Target, sporulation protein YqfC from Eubacteriales (possibly one domain of it): MQEHAREAVVSALKLPKDVMMGEVLLSFIGRQAVLIENYRSIVLYTDTLVKLQARNCRVLIHGARLTIEYYTSDEMRIAGFIQSVEFESS

Starting design, a 92-residue minibinder: NIPKPEPIKPNQKIIPTIKPFKDVKIEILGEKENGNKQLLKIEDKDGKISRYLVEYYVNAVEVKDLSTGEEVSLEDFEKEYGVILEFKIVIQ

Co-folded model of the target and the binder:
Amino acid sequence: MQEHAREAVVSALKLPKDVMMGEVLLSFIGRQAVLIENYRSIVLYTDTLVKLQARNCRVLIHGARLTIEYYTSDEMRIAGFIQSVEFESS
Amino acid sequence: NIPKPEPIKPNQKIIPTIKPFKDVKIEILGEKENGNKQLLKIEDKDGKISRYLVEYYVNAVEVKDLSTGEEVSLEDFEKEYGVILEFKIVIQ
């Protein structure tokens, strides 16, 4: 029966990409680094905390010896020892 | 009354110039929004590291200490580190 498979394909094509547009994206290299896309601004930046504002939330990256390796309109990369990541509603 | 900060327009770009006149190391870690936001790391003569976000507007320059999240006055920032922050606005 092909009708059920056709409906499933249409659903899969519409949901994940539309929901992910504009969302903050975090890509980890273990606990050594995180690449962050779609952030709006830096709220705090110390050796132990990088706090970022995103569209709908704040992202708190806790660690040790944290450094922002580069900061551009599209992305930033944070290196160091990452201990935890939290999200706050905003 | 102090006028509200006026953002640059989408067809405008900030060309910032940082002029040190004391013994301080300034590293620009990056820029976003056509140069209107600059992330700075400053090492003073004693080796102390400080981190700032500088935001350039048509009519103002705002400086935020990223260790505290608090705005600092441009005059105090320039005196503290022996620097002058200048900028141009260009059309592209």

The site covers two stretches of target strand, I42 to T46 and I68 to Y71, plus the loop residues D47, L66, T72 and S73. All structures and binding outcomes here are computed predictions, and none comes from an assay.

At the start, binder L39 lies against target I42, Y45, I68 and Y71. Binder L29 and E31 make main-chain hydrogen bonds with target Y71, and binder L66 does the same with target Y45. Binder R51 forms a salt bridge with target D47. Each mutant is built on the running best and compared with it, and every change is in the binder.

The first mutant is G30→D + I89→V, and its predicted classification is strongly affinity-reducing. Binder G30 only grazes target Y71, I89 has no lasting target contact, and the mutant cannot be placed reliably on the target. Aspartate adds charge and restricts the backbone, while valine shortens a hydrophobic side chain, but the contacts don't show which matters. The starting design stays the running best.

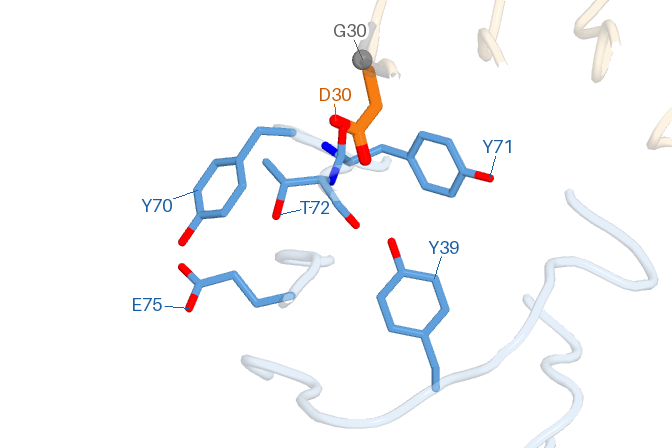
G30→D laid onto the earlier pose near target Y70, Y71 and T72, with the old side chain gray, the new one orange and target residues blue. The close-ups each come from a single predicted structure, whose polar contacts are dashed; the discussion ignores those that don't recur across predictions.

There is reason to expect that L29→Q + K37→I makes binding neither stronger nor weaker. Binder L29's main-chain bond with target Y71 gives way to a hydrogen bond from Q29 to the backbone of target I68. K37 brushes target R40, S41 and Y71, and I37 brushes only Y71. Trading one hydrogen bond for another may explain the draw. Neither change is kept.

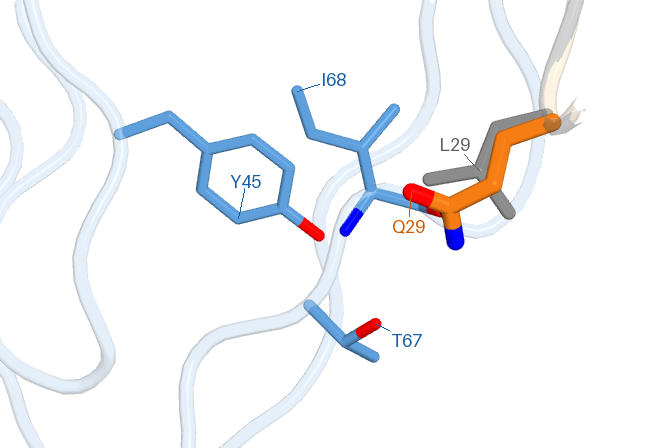
L29→Q with target Y45, T67 and I68.

It would seem that E33→Q + L66→I leaves predicted affinity much lower. Binder E33 bonds through its backbone to target S73, while binder L66 rests against target I42 and Y45. The mutant has no dependable placement. Isoleucine is as hydrophobic as leucine but branches nearer the backbone, which could spoil that fit, though E33→Q may also contribute.

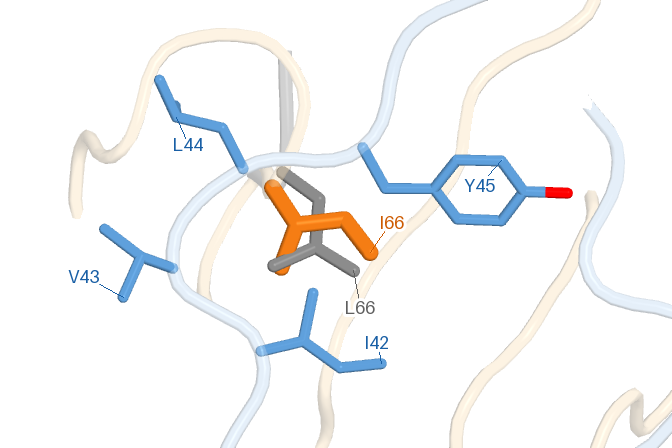
L66→I laid onto the earlier pose, with target I42, V43, L44 and Y45.

Binding-wise, the L29→P + E33→L variant is predicted to be impaired. Both original residues use their backbones, L29 to bond with target Y71 and E33 with target S73, and the mutant's position is uncertain. Proline lacks an amide hydrogen and fits poorly in most strands, so it is a plausible cause, but it isn't tested alone.

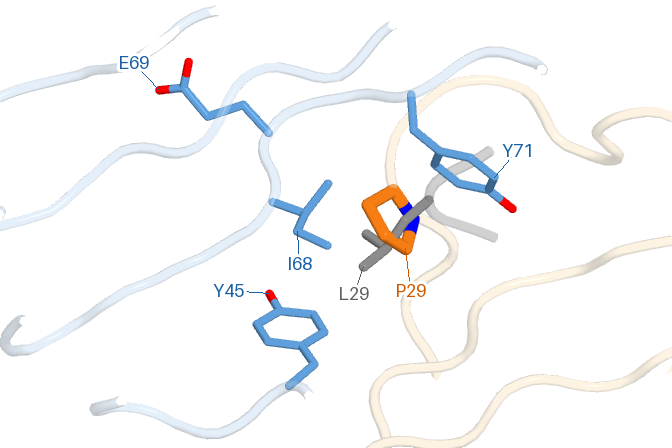
L29→P with target Y45, I68, E69 and Y71.

For L29→F + G30→D + E86→D, the computed classification is strongly affinity-reducing. Two changes fall on neighboring binder strand positions beside target Y71, while E86 has no regular contact. No trustworthy complex emerges. A bulky ring might disturb the main-chain bond at position 29, but this mutant also shares G30→D with the first, so the cause is open.

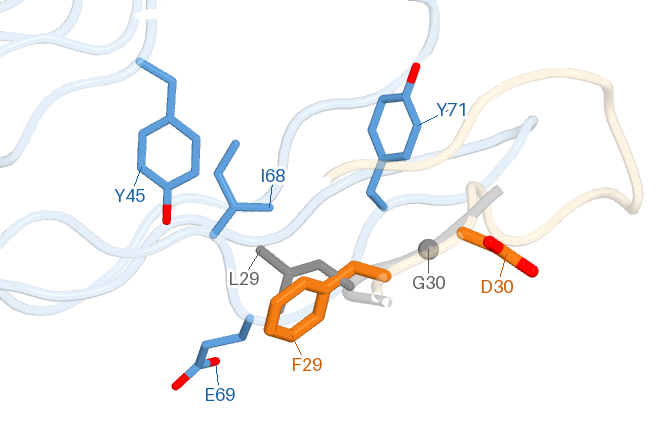
L29→F and G30→D laid onto the earlier pose, with target Y45, I68, E69 and Y71.

We can expect E31→R + K37→L to make binding much weaker. Binder E31 pairs its backbone with target Y71, and K37 lightly touches target R40, S41 and Y71. The mutant finds no convincing binding mode. Since a hydrophobic residue at 37 was tolerated alongside L29→Q, suspicion leans toward the charge reversal at 31, in a loop that runs near target R40.

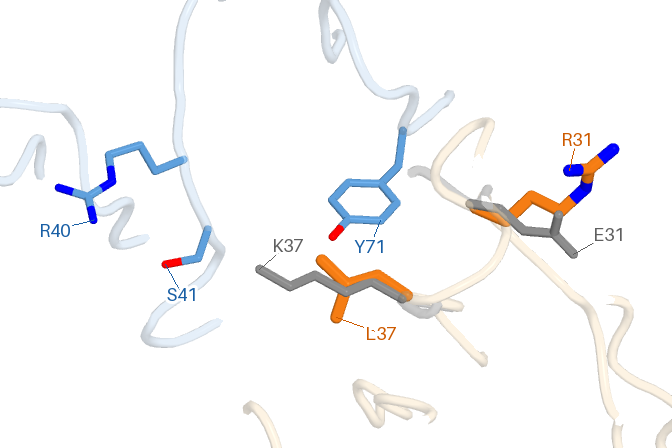
E31→R and K37→L laid onto the earlier pose, with target R40, S41 and Y71.

It would seem that L29→F + G30→D + T68→K leaves modelled affinity far lower. The pair beside target Y71 returns, now with a change at binder T68, which just reaches target L44. Again the binder cannot be placed with confidence. Two similar losses with different third changes point toward the shared pair, without separating its members.

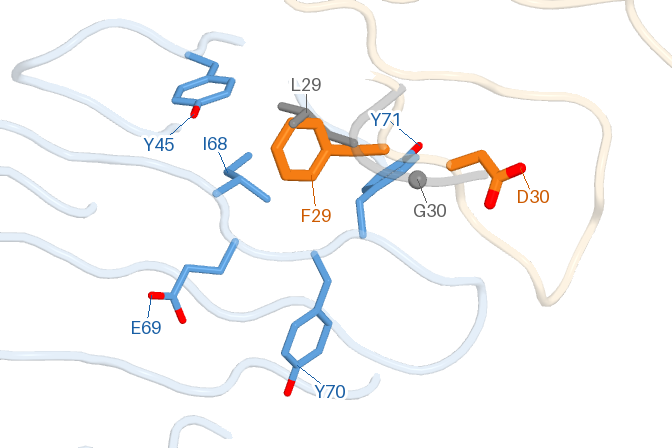
L29→F and G30→D laid onto the earlier pose, with target Y45 and I68 to Y71.

The E33→S + R51→Y + G69→A variant is predicted to be severely impaired in binding. Binder R51 lies along target Y45 and T46 and pairs with D47, a salt bridge tyrosine cannot make. E33 bonds to target S73, and G69 skims target V43 and L44. With no reliable complex to inspect, the lost charge pair is only the most obvious suspect. The starting design remains the running best.

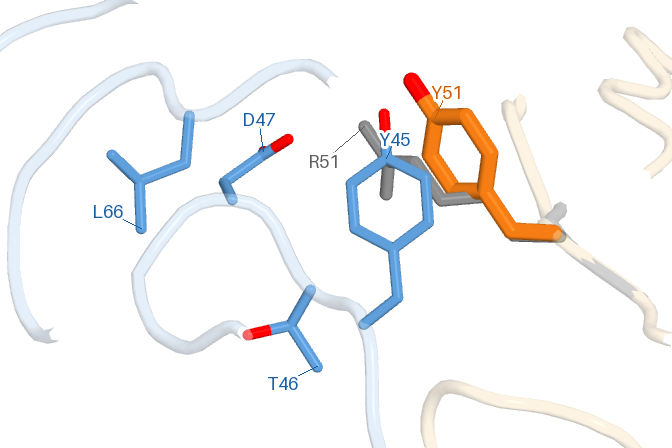
R51→Y laid onto the earlier pose, with target Y45, T46, D47 and L66.

Next is S67→G + T68→K + K88→E, with a predicted classification of affinity-enhancing. Before and after, binder position 67 grazes target L44, Y45 and T46, position 68 grazes L44, and position 88 has no steady contact. The contacts therefore don't explain the gain. Glycine may ease the turn following binder L66, but that is a guess. All three changes enter the running best.

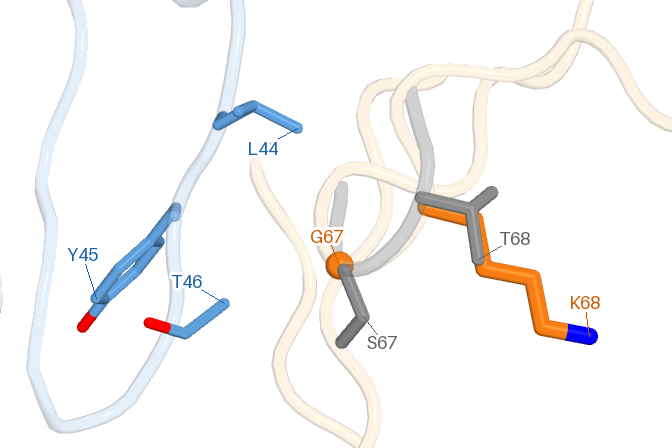
S67→G and T68→K with target L44, Y45 and T46.

There is reason to expect that R51→E + L66→M makes binding far weaker. Both binder residues normally press against target Y45, and the mutant has no credible placement. Glutamate would put a negative charge where arginine pairs with target D47, and methionine would replace a compact leucine with a more flexible chain. Either could hurt, and neither is kept.

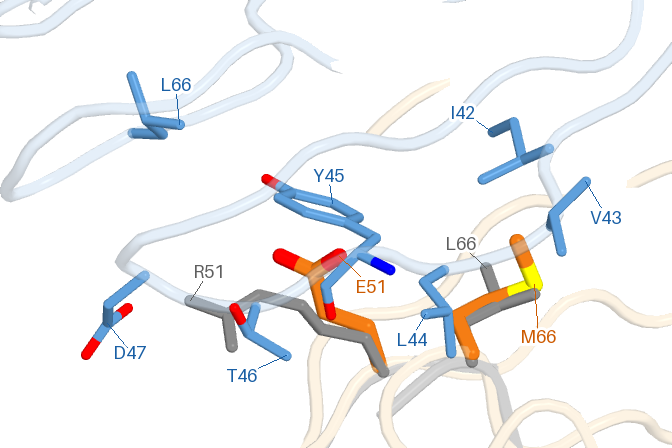
R51→E and L66→M laid onto the earlier pose, with target I42 to D47 and L66.

It would seem that E71→Q + F87→K leaves predicted affinity higher. Neither binder strand position holds a steady target contact before or after, so the interface offers no explanation. The pair removes a negative charge and adds a positive one, and might act through the binder's own fold or overall charge. Both changes join the running best.

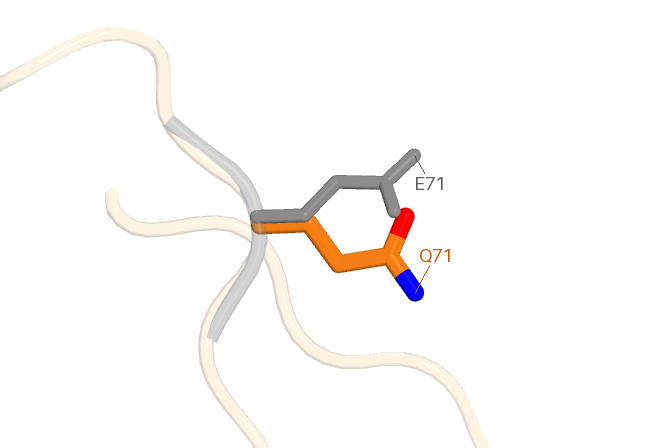
E71→Q, with no target residue close enough to be drawn.

Binding-wise, the K19→E + G30→D variant is predicted to be greatly improved, and it becomes the running best. Binder position 19 stays without steady contact, and D30 touches target Y71 as lightly as glycine did. The differences appear in its neighbors. L29 now nestles against target I68 and Y71 and gains a bond from its backbone to Y71. E31 loses its main-chain pairing with Y71, and K32 loses its packing with target Y39 and Y71.

This suggests that the segment resettles along the target. G30→D also appears in three heavy predicted losses, so its effect may depend on the surrounding sequence, or its earlier partners may have caused those losses. It can't be credited separately from K19→E.

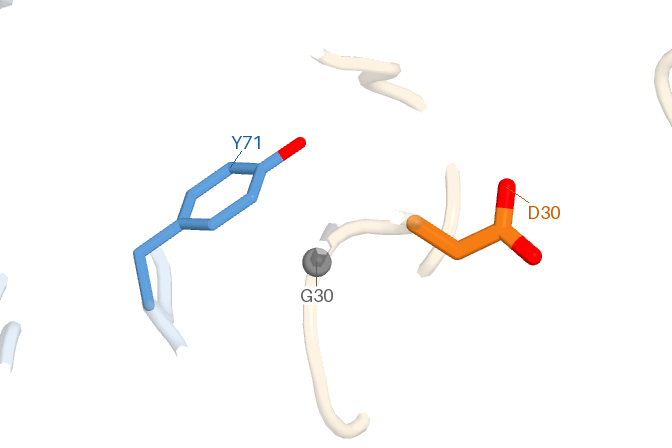
G30→D with target Y71.

For E33→R + R51→Q, the modelled classification is strongly affinity-reducing. Binder E33 by now only skims target T72, whereas R51 still meets target Y45, T46 and D47. The mutant's placement is unreliable. Glutamine is polar but uncharged, so it cannot keep the salt bridge, and an arginine at 33 evidently doesn't compensate.

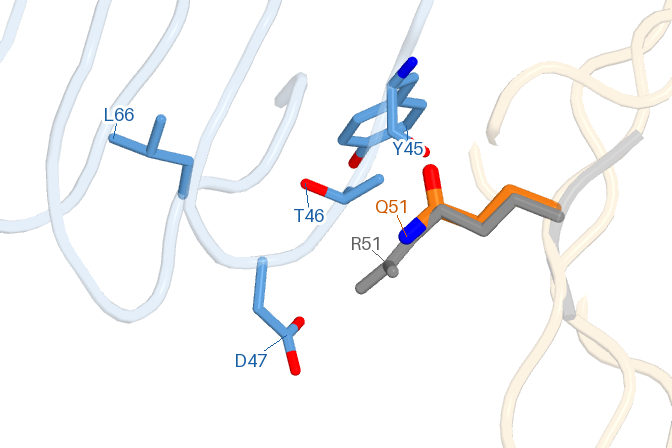
R51→Q laid onto the earlier pose, with target Y45, T46, D47 and L66.

We can expect K37→R + R51→Y to make binding much weaker. Binder K37 now bonds through its backbone to target Y71, and arginine preserves its charge. Tyrosine at 51 again gives up the pairing with target D47, and no dependable complex results. Tyrosine, glutamate and glutamine at 51 all accompany large predicted losses, which argues for the positive charge, although each comes with other changes.

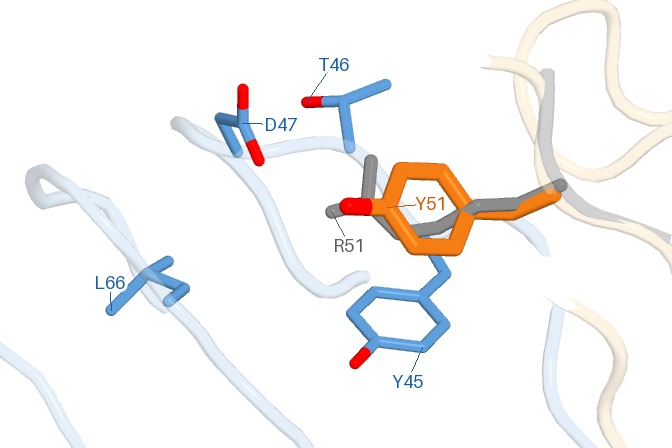
R51→Y laid onto the earlier pose, with target Y45, T46, D47 and L66.

It would seem that E31→M + L66→I leaves computed affinity far lower. In the running best, binder E31 lies against target Y71 and T72 and hydrogen-bonds to Y71 and the backbone of S73. The mutant sits differently: M31 meets target F28, G30 and R31, and I66 has none of leucine's hold on target I42 and Y45. Methionine cannot replace glutamate's side-chain hydrogen bonding, and isoleucine may fit poorly, so both ends of the interface may be loosened.

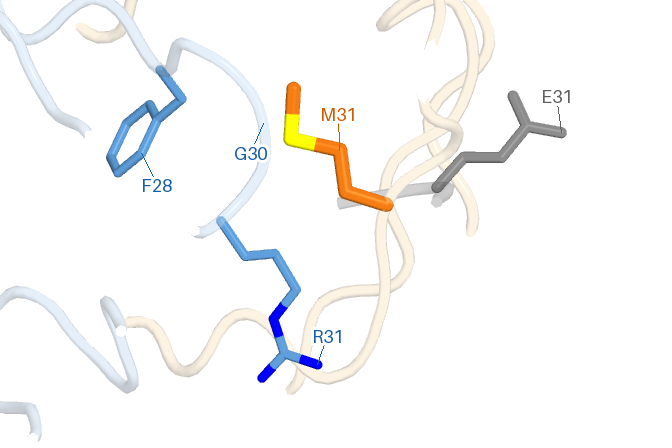
E31→M with target F28, G30 and R31, the old binder laid onto the new pose.

The K64→F + Q71→E variant is predicted to bind far worse. Binder K64 hydrogen-bonds to the backbone of target I42 and leans on V43. Phenylalanine could supply hydrophobic contact but not that side-chain bond. Q71→E, which reverses part of an earlier gain, affects a position with no steady contact. The mutant cannot be reliably positioned, and either change could be responsible.

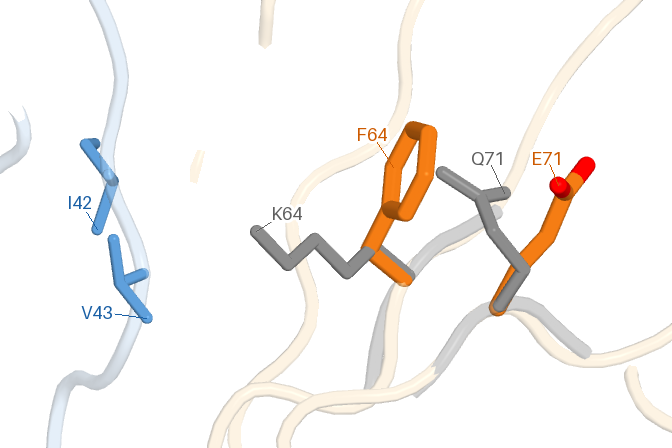
K64→F and Q71→E laid onto the earlier pose, with target I42 and V43.

With K32→E + Q38→L, the predicted classification is strongly affinity-reducing. Binder K32 lies against target Y70 and pairs its backbone with Y71, which Q38 only brushes. No convincing complex forms in the prediction. Glutamate is shorter than lysine and would make binder positions 30 to 33 all acidic, possibly unsettling that loop, though Q38→L isn't excluded. Neither change is kept.

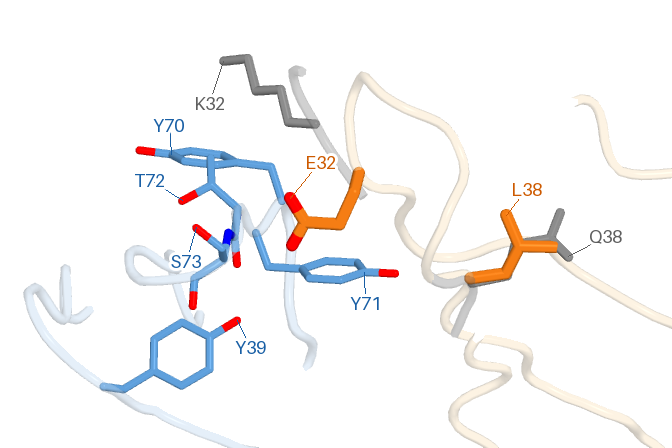
K32→E and Q38→L laid onto the earlier pose, with target Y39, Y70, Y71, T72 and S73.

The best design overall carries K19→E + G30→D + S67→G + T68→K + E71→Q + F87→K + K88→E. It is predicted to bind far better than the start, and its interface is modelled with confidence.

Final design: NIPKPEPIKPNQKIIPTIEPFKDVKIEILDEKENGNKQLLKIEDKDGKISRYLVEYYVNAVEVKDLGKGEQVSLEDFEKEYGVILEKEIVIQ

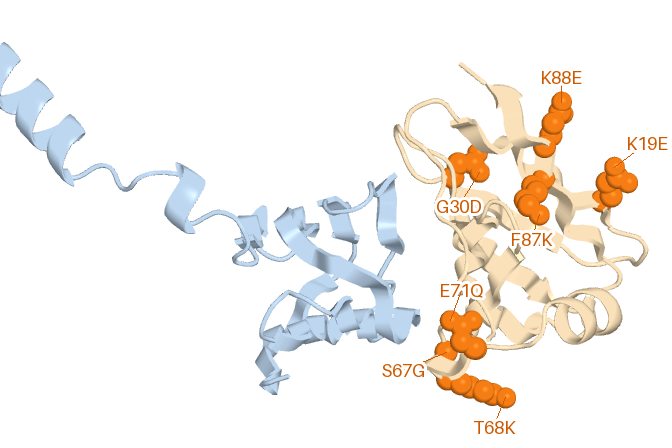
The whole final complex, with the target pale blue, the binder pale orange and side chains that differ from the start as orange spheres.

For this target, the predictions favor a hydrophobic center with hydrogen bonds on both sides. Binder L39, never varied here, covers target I42, Y45, I68 and Y71. L29 adds contact with I68 and Y71, and binder L66 both fits against I42 and Y45 and pairs its backbone with Y45. Around target Y71, the backbones of binder residues 29, 31, 32, 37 and 39 supply hydrogen bonds.

Among polar side chains, the predictions favor arginine at binder 51 for target D47, lysine at 64 for the backbone of I42, glutamate at 31 for the backbone of S73, and lysine at 32 against Y70. They disfavor mutants that remove the positive charge at 32, 51 or 64, replace E31, put isoleucine or methionine at 66, or put proline or phenylalanine at 29. Because the changes all come in groups, these preferences are inferences. The predicted gains come from positions with little or no target contact, so the favored approach is to keep the main contact residues and vary their surroundings.